# Nanobody replacements against a MerR family transcriptional regulator

The target is a MerR family transcriptional regulator from Actinomycetes, possibly one domain of it: MLSIGEFARLAGVSVRMLRHYDRLGLLRPERVDLHSGYRRYAAAQLERANQLVALKDLGFTLEQVGVLLDDGVDAAARD

The starting nanobody, numbered sequentially along its chain, is: QVQLQESGGGLVQTGGSLRLSCKASGRTFIILLVAWSRQAPGKQREFVASIQTRSGKTYYSGSVKGRFTVSRDNAKETVYLQMNDLKPEDSAVYYCAAFVRSLGGYYSGKLLYWGRGTQVTVSS

Folding the sequences together gives this model.
């Protein structure tokens, strides 16, 4: 499990952007520690973060990115 | 590595039509979506249209909806952008891009590949 700061560094995004993704439901932490409230991310979630960045680089808004991922661009990646 | 090659750009009069092609080659990834973007001088690159390769679902920016159509051939090697009723504001360099899934996750987290672009110029 990665801290929000460690995950942000590996994903190449700011902590502020990760909190924004969380609020929008685009990328939520895998766990939130019940005592500290710390957000914890799994390394496997880096793929989702990279997808968000790539689709935004294409010129989609974050709202449009959410629609595209829900419309099954990820489902087409499944076997 | 995915390599993308656009073609079909050129000079056309207002009200005219052009069809752009985007051919993908050299694949080591699964292509999930192909998109067209455009950039005019002094402006930011903007999304034009996209097609999801498996479902065939399309999406268009508001500025081109009803005038442009994105499609792909059945062999899945070429994506087209049919541009009808062209206007001077459509003049730009048009880029195709591929959004991909890497196989096995090795060597690159790069999910996005761009073509070199093709110029479209719409005269009054």
């Amino acid at each position: 499990m990665l801290s929000i700061g460690e995950f942000a560094r590996l994903a190449g995004v700011s902590v502020r952007m990760l909190r924004h993704y969380d609020r929008l439901g685009l990328l939520r932490p895998e766990r939130v520690d019940l005592h500290s409230g710390y957000r914890r991310y799994a390394a496997a979630q880096l793929e989702r973060a990279n997808q968000l960045v790539a689709l935004k680089d294409l010129g989609f808004t974050l709202e449009q990115v959410g629609v595209l991922l829900d419309d099954g661009v990820d489902a087409a990646a499944r076997d | 590595q995915v390599q993308l090659q656009e073609s079909g750009g050129g000079l056309v009069q207002t009200g005219g039509s052009l069809r752009l092609s985007c051919k993908a080659s050299g694949r080591t990834f699964i292509i999930l979506l192909v998109a067209w973007s455009r950039q005019a001088p002094g402006k930011q690159r903007e999304f034009v249209a996209s097609i999801q390769t498996r479902s065939g679902k399309t999406y268009y920016s508001g500025s081109v909806k009803g005038r442009f159509t994105v499609s792909r051939d059945n062999a899945k090697e070429t994506v087209y952008l049919q541009m009808n009723d062209l206007k001077p504001e459509d003049s730009a360099v048009y880029y195709c891009a591929a959004f991909v899934r890497s196989l096995g996750g090795y060597y690159s987290g790069k999910l996005l590949y761009w073509g070199r672009g093709t110029q479209v110029t719409v005269s009054s």

Every structure and outcome here is a model's prediction, and none comes from an experiment.

## L32F + S50L + R54K

What happens when the starting design, our first template, takes L32F in CDR1 with S50L and R54K in CDR2? Computed binding drops sharply. In the template, L32 lies against target A77, R54 against target A76, and S50 just grazes target F60. The mutant cannot be placed reliably on the target. Two side chains grow, so crowding is plausible, but no single replacement can be blamed.

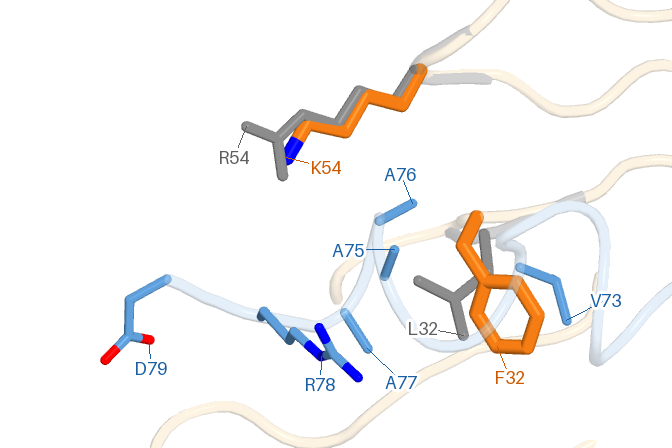
L32F and R54K near target A76 and A77, overlaid on the template's pose, with old side chains gray, new ones orange and target residues blue. Here and below, any dashes link polar atoms that lie close in one sampled model; a bond that most other predictions lack is treated as absent in the text.

## V34I + Y59F + Y107E

How does the nanobody respond to V34I in CDR1, Y59F in CDR2 and Y107E in CDR3? It is predicted to bind more tightly, and this mutant becomes the template. Y59 only brushed target F60, whereas F59, lacking the hydroxyl, settles against it. Binder Q52 also gains target L68, while binder L32 leaves target A77. Better nonpolar packing may explain the gain, though positions 34 and 107, with no lasting contact before or after, could act indirectly.

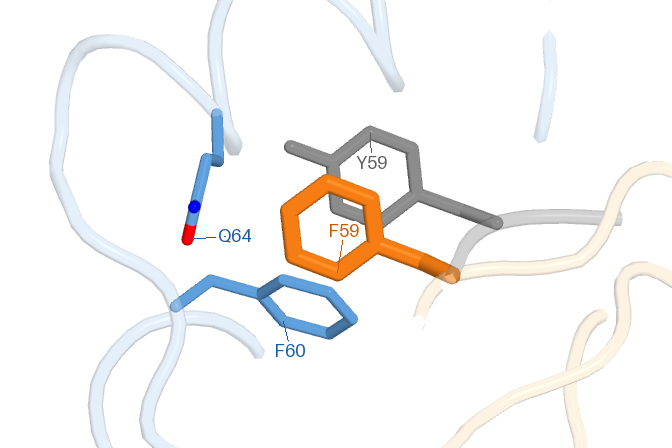
Y59F beside target F60 and Q64.

## F59N + F99L + L111T

What if F59N is combined with F99L and L111T in CDR3? The result is a much poorer predicted binder. F59 met target F60, F99 covered Q51, A54 and L55 on a target helix, and L111 lay along N50, Q51 and A54 of that helix. All three become smaller or more polar, probably removing too much hydrophobic surface, and no dependable complex emerges.

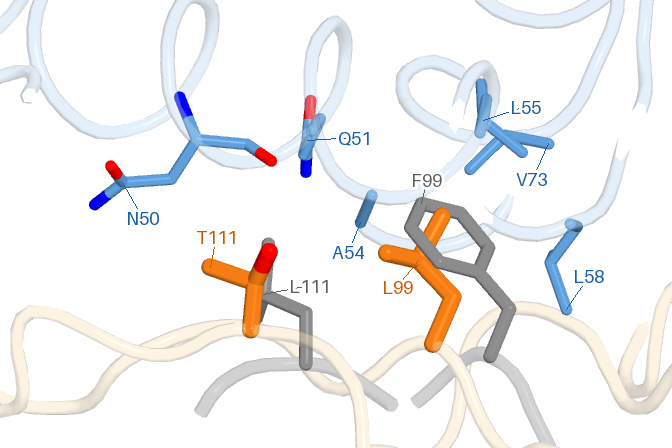
F99L and L111T near target N50, Q51, A54 and L55.

## L32I + F59Y + E107V

Where do L32I, F59Y and E107V take the design? Computed binding goes down a long way. L32 touched target D74, but I32 finds no steady partner. Y59 sits against target V67 and L68 instead of F60, and position 107 still makes no stable contact. Binder L33, though unchanged, loses target F60 and V73. Perhaps the branching of isoleucine close to the backbone shifts CDR1, but the three effects cannot be separated.

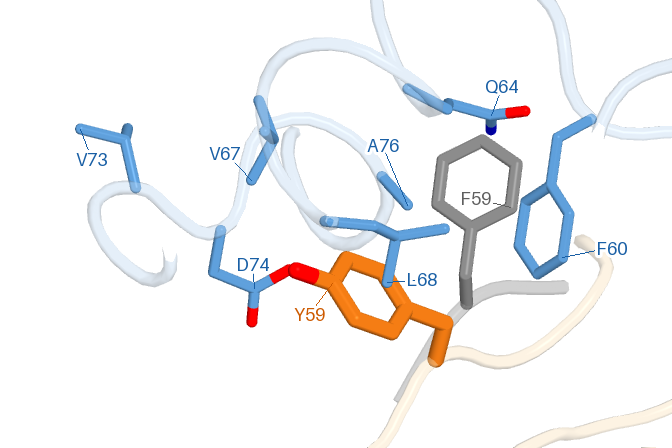
F59Y among target F60, Q64, V67 and L68.

## Q52N + F59L + L112G

What comes of Q52N and F59L in CDR2 with L112G in CDR3? Predicted binding is about level, so the template stays. Q52 rested on target L68 and V73, while the shorter N52 hydrogen-bonds to target D71, as binder S55 now does. L59 keeps target F60 and adds Q64 and L68. G112 retains only a trace of leucine's contact with target A54 and L58, and binder A35 loses L58 too. The gains and losses seem to cancel.

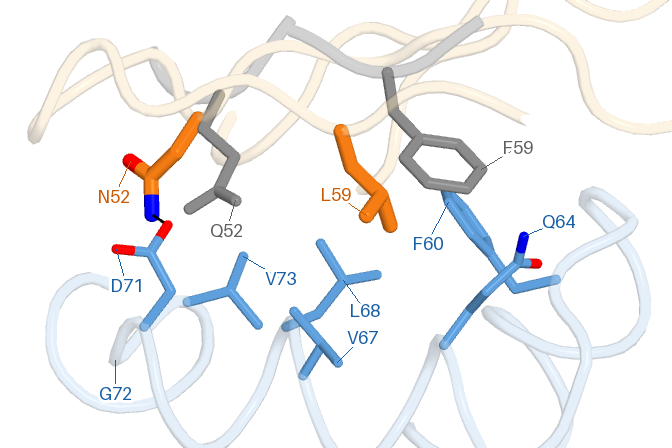
F59L and Q52N near target F60, Q64, L68 and D71.

## F59Y + V100T + L112S

How does F59Y fare alongside V100T and L112S in CDR3? This mutant is predicted to bind far more tightly and is carried forward as the template. Y59 trades phenylalanine's contact with target F60 for a hydrogen bond to target Q64. S112 gives up leucine's contact with target L58, keeps A54 and hydrogen-bonds to target D57. Position 100 has no steady contact either way. Elsewhere, binder S50 gains target F60 and binder F99 gains target V73, while binder Q52 and R101 lose target L68 and A77, respectively.

The likely lesson is that hydroxyls suit the polar residues bordering the target's hydrophobic patch. Yet F59Y also appeared in a much weaker predicted binder, so its value seems to depend on context.

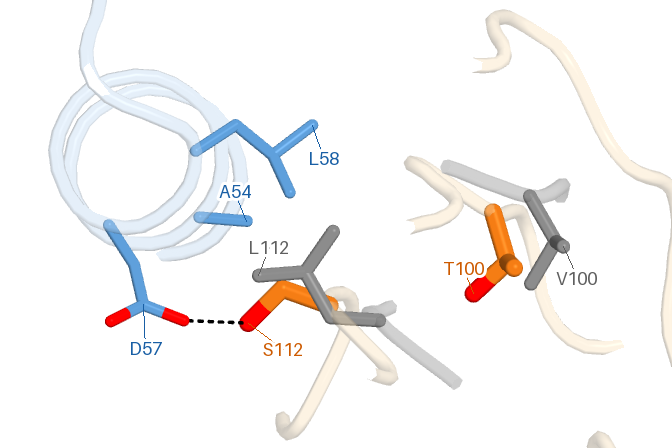
L112S and V100T, with target A54, D57 and L58.

## L32F + R54Y + S112V

What do L32F, R54Y and S112V do together? Computed binding falls steeply, and the mutant's position on the target is uncertain. L32 lay beside target D74, and R54 had no regular partner. Valine cannot supply the hydrogen bond S112 made to target D57. That loss may matter, as may the two added rings; both mutants carrying L32F fare badly.

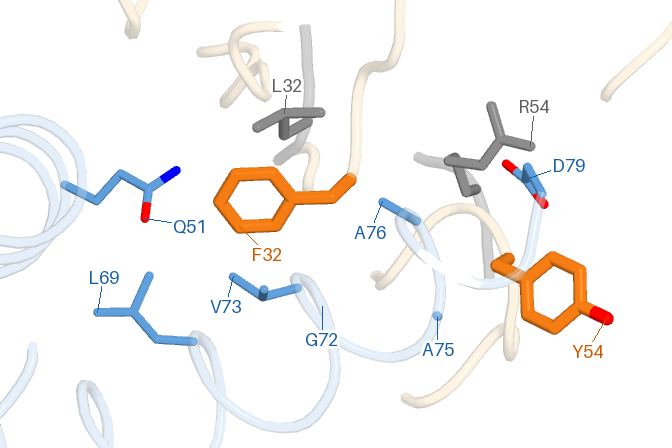
L32F and R54Y near target V73, A75 and A76.

## L33P + A98M + L111G

What follows from L33P in CDR1 with A98M and L111G in CDR3? Predicted binding is far weaker, with no trustworthy pose. L33 nestled among target F60, L68 and V73, a hydrophobic cluster well suited to leucine, and proline both shortens that reach and constrains the backbone. Glycine removes the side chain that met target N50 and Q51. Methionine adds bulk where A98 skimmed target L58. Any of these could contribute.

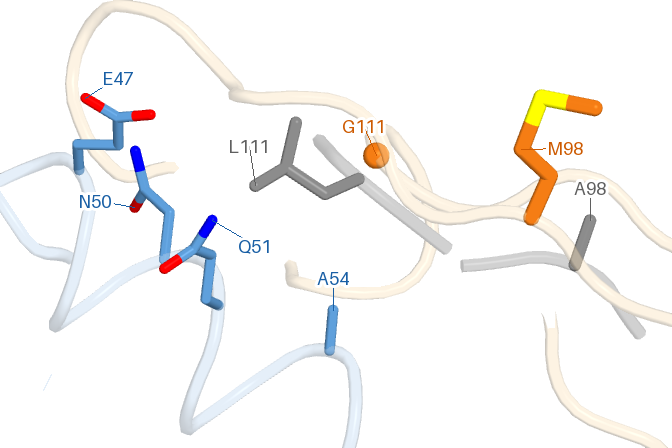
L111G and A98M, with target E47, N50, Q51 and A54.

## S50I + F99L + S112M

How does the interface take S50I, F99L and S112M? Computed binding declines heavily, and the model settles on no clear arrangement. Isoleucine is bulkier than the serine that fitted against target F60. Leucine lacks the broad ring with which F99 spanned target Q51, A54, L55 and V73, and methionine drops the hydroxyl that bonded to target D57. All three new residues are hydrophobic, which suggests that shape matters as well as greasiness.

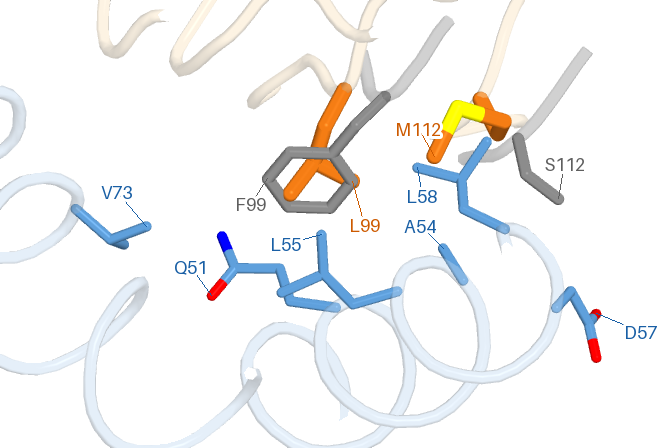
F99L and S112M near target A54, L55, D57 and V73.

## L33E + F99P + G109D

What is the effect of L33E with F99P and G109D in CDR3? The mutant is a far poorer predicted binder and has no reliable placement. Glutamate brings charge to leucine's site among target F60, L68 and V73, where burying it would probably be costly. Proline removes the ring that covered target A54 and L55, and aspartate adds another charge where G109 passed lightly by target N50.

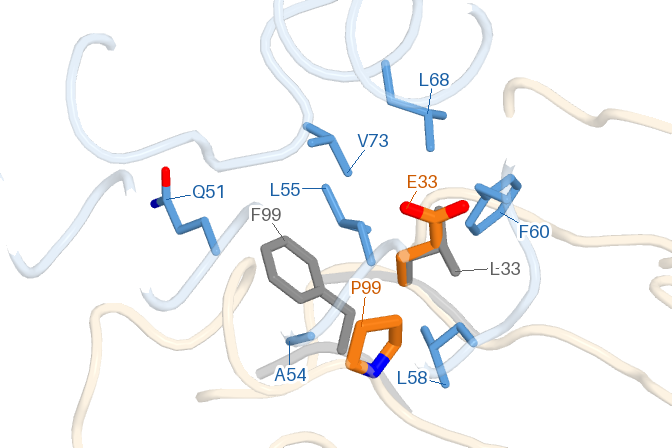
F99P and L33E overlaid on the template's pose, near target L55, F60, L68 and V73.

## L32S + Q52G + A97S

What about L32S, Q52G and A97S, one in each CDR? Computed binding goes down markedly, leaving the pose unresolved. L32 and Q52 leaned on D74 and V73 in a target loop, and shortening both may leave that loop unsupported. A97 touched target L58, a nonpolar neighbor with little to offer serine's hydroxyl.

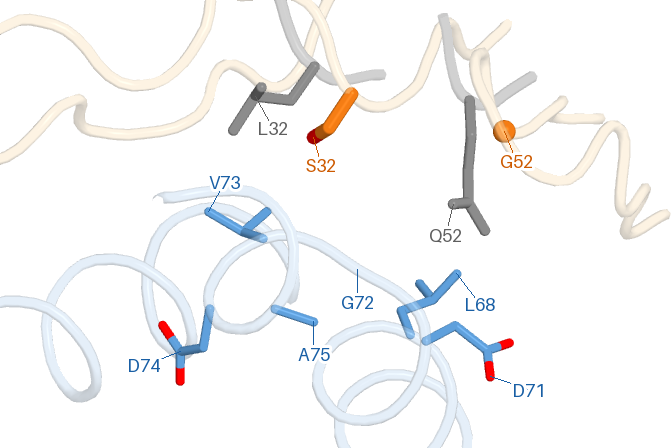
L32S and Q52G near target V73 and D74.

## T100A + R101K + G109P

What do T100A, R101K and G109P, all in CDR3, change? Predicted binding is essentially unchanged, and the template is kept. Lysine preserves arginine's hydrogen bond to the backbone of target D74, as might be expected of another long, positive donor. Position 100 remains without a stable contact, and P109 grazes target N50 just as glycine did.

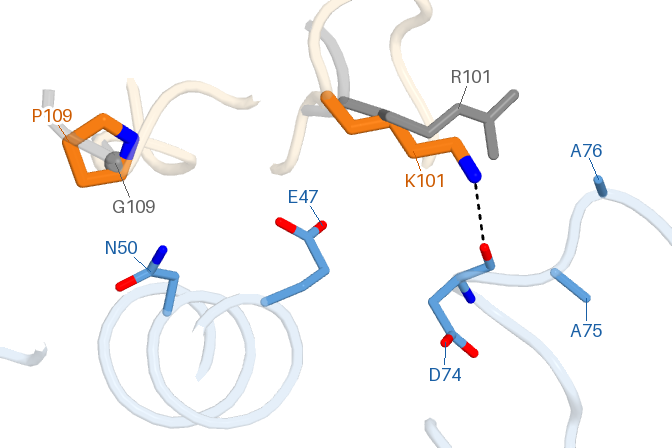
R101K and G109P near target N50 and D74.

## F99L + R101K + S112L

And if R101K comes with F99L and S112L? Computed binding is greatly reduced, and no convincing complex forms. Lysine has already kept the bond to the backbone of target D74, so suspicion falls on losing the F99 ring over target A54 and L55, or the S112 hydroxyl at target D57. Since earlier templates worked with L112, F99L is the likelier cause.

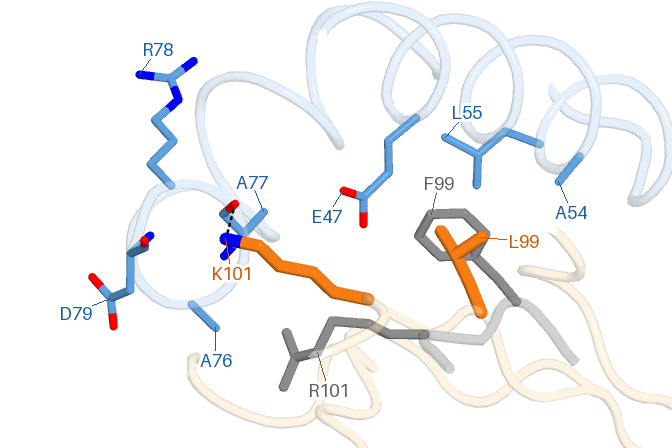
F99L and R101K, with target A54, L55, A76 and A77.

## F99L + G109A + S112R

How do F99L, G109A and S112R play out? The mutant is predicted to bind much more weakly, in no well-defined orientation. Arginine could in principle pair with target D57, but it is far longer than the serine that bonded there. Alanine is a small change at a position that scarcely reached target N50. F99L again removes the ring from target A54 and L55, and every mutant containing it suffers, though it is never tested alone.

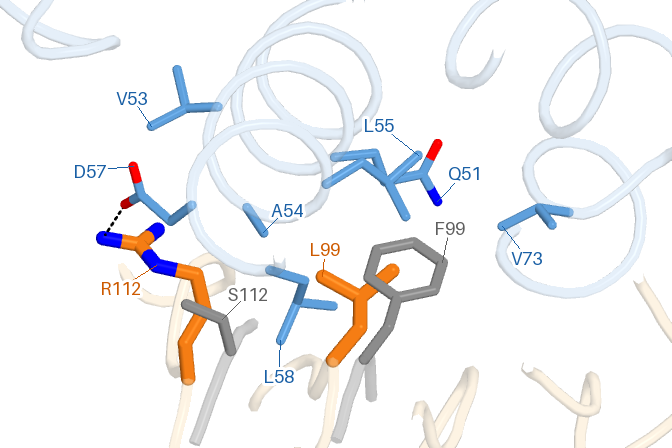
F99L and S112R near target A54, L55, D57 and L58.

## Q52H + R101M + S112W

What results from Q52H, R101M and S112W? Computed binding drops a great deal, and the pose becomes unreliable. Histidine substitutes a rigid ring for the flexible glutamine beside target V73. Methionine cannot donate arginine's hydrogen bond to the backbone of target D74, and tryptophan is hardly likely to reproduce serine's fit at target D57. Losing both polar links is a plausible explanation.

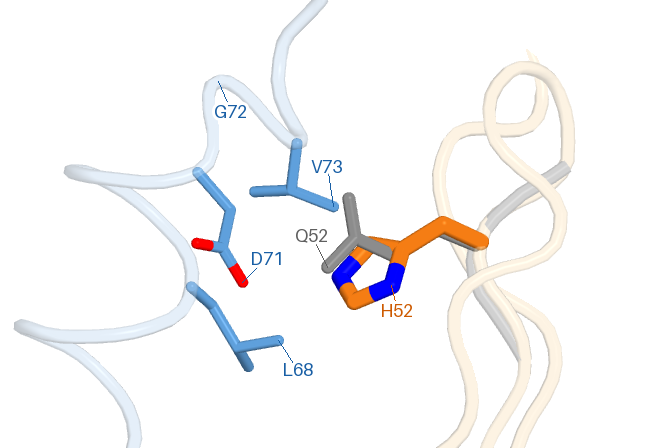
Q52H overlaid on the template's pose, near target L68, D71 and V73.

## L33I + R54K + G109L

Where does L33I + R54K + G109L leave predicted binding? It goes down, though not drastically. I33 keeps leucine's partners, target F60, L68 and V73. Where R54 had no steady contact, K54 touches target A76 and forms a salt bridge with target D79. L109 skims target L10 as well as N50, and binder L32 gains target A77. However, binder Y59 moves from target Q64 to L68. That shift may outweigh the exposed salt bridge, but the contacts do not settle the matter.

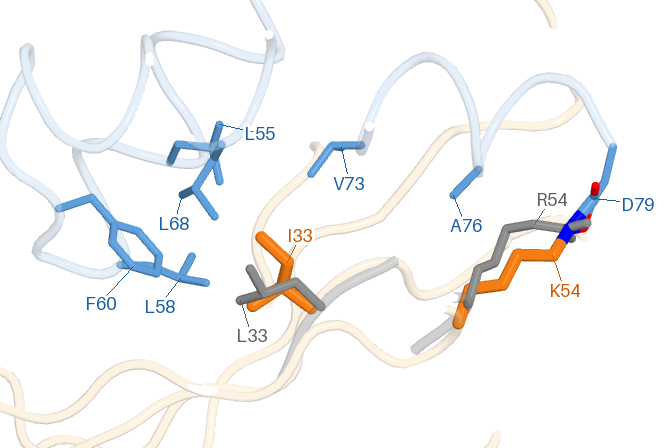
L33I and R54K near target F60, L68, V73 and D79.

## A97G + F99K + S112P

What do A97G, F99K and S112P bring to CDR3? They give a much poorer predicted binder that the model cannot place with confidence. Glycine removes the methyl that touched target L58, lysine puts charge where F99 covered target A54, L55 and V73, and proline erases the hydroxyl that bonded to target D57. Together they probably undo the loop's fit along the target helix.

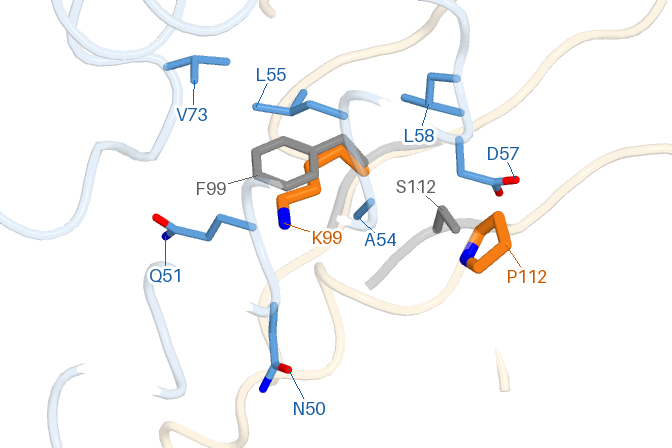
F99K and S112P overlaid on the template's pose, near target A54, L55, D57 and L58.

## What this target wants from a binder

The best design carries V34I + V100T + Y107E + L112S, with position 59 back to its original tyrosine. It is predicted to bind far more tightly than the start, through a confidently modelled interface.

Its sequence is: QVQLQESGGGLVQTGGSLRLSCKASGRTFIILLIAWSRQAPGKQREFVASIQTRSGKTYYSGSVKGRFTVSRDNAKETVYLQMNDLKPEDSAVYYCAAFTRSLGGYESGKLSYWGRGTQVTVSS

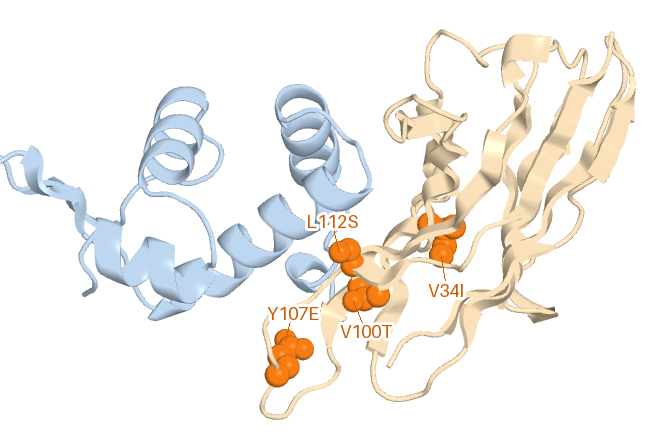
The whole final complex, with the target pale blue, the binder pale orange and side chains that differ from the start as orange spheres.

The predictions favor a hydrophobic center. Binder F99 spreads an aromatic ring over target Q51, A54, L55 and V73, while binder L33 fills the space among target F60, L68 and V73. Small residues, binder S50 and A97, meet target F60 and L58, and binder L32, Q52 and L111 support the edges. The framework takes part too: F47 lies against target G59 and F60, S37 hydrogen-bonds to the backbone of target L58, and W114 touches L58 and bonds to target D57.

Around that center, the predictions favor well-placed polar groups: the hydroxyls of binder Y59 and S112 for target Q64 and D57, binder K57 in a salt bridge with target D71, and arginine or lysine at binder 101 for the backbone of target D74. Binder positions 100 and 109 appear more forgiving.

They argue against replacing F99, putting charge or proline at binder 33, and enlarging binder 50 or 112 in this design. Changes to binder L32 also consistently accompany weaker computed binding. Because the replacements always come in groups, these preferences are inferences from combinations.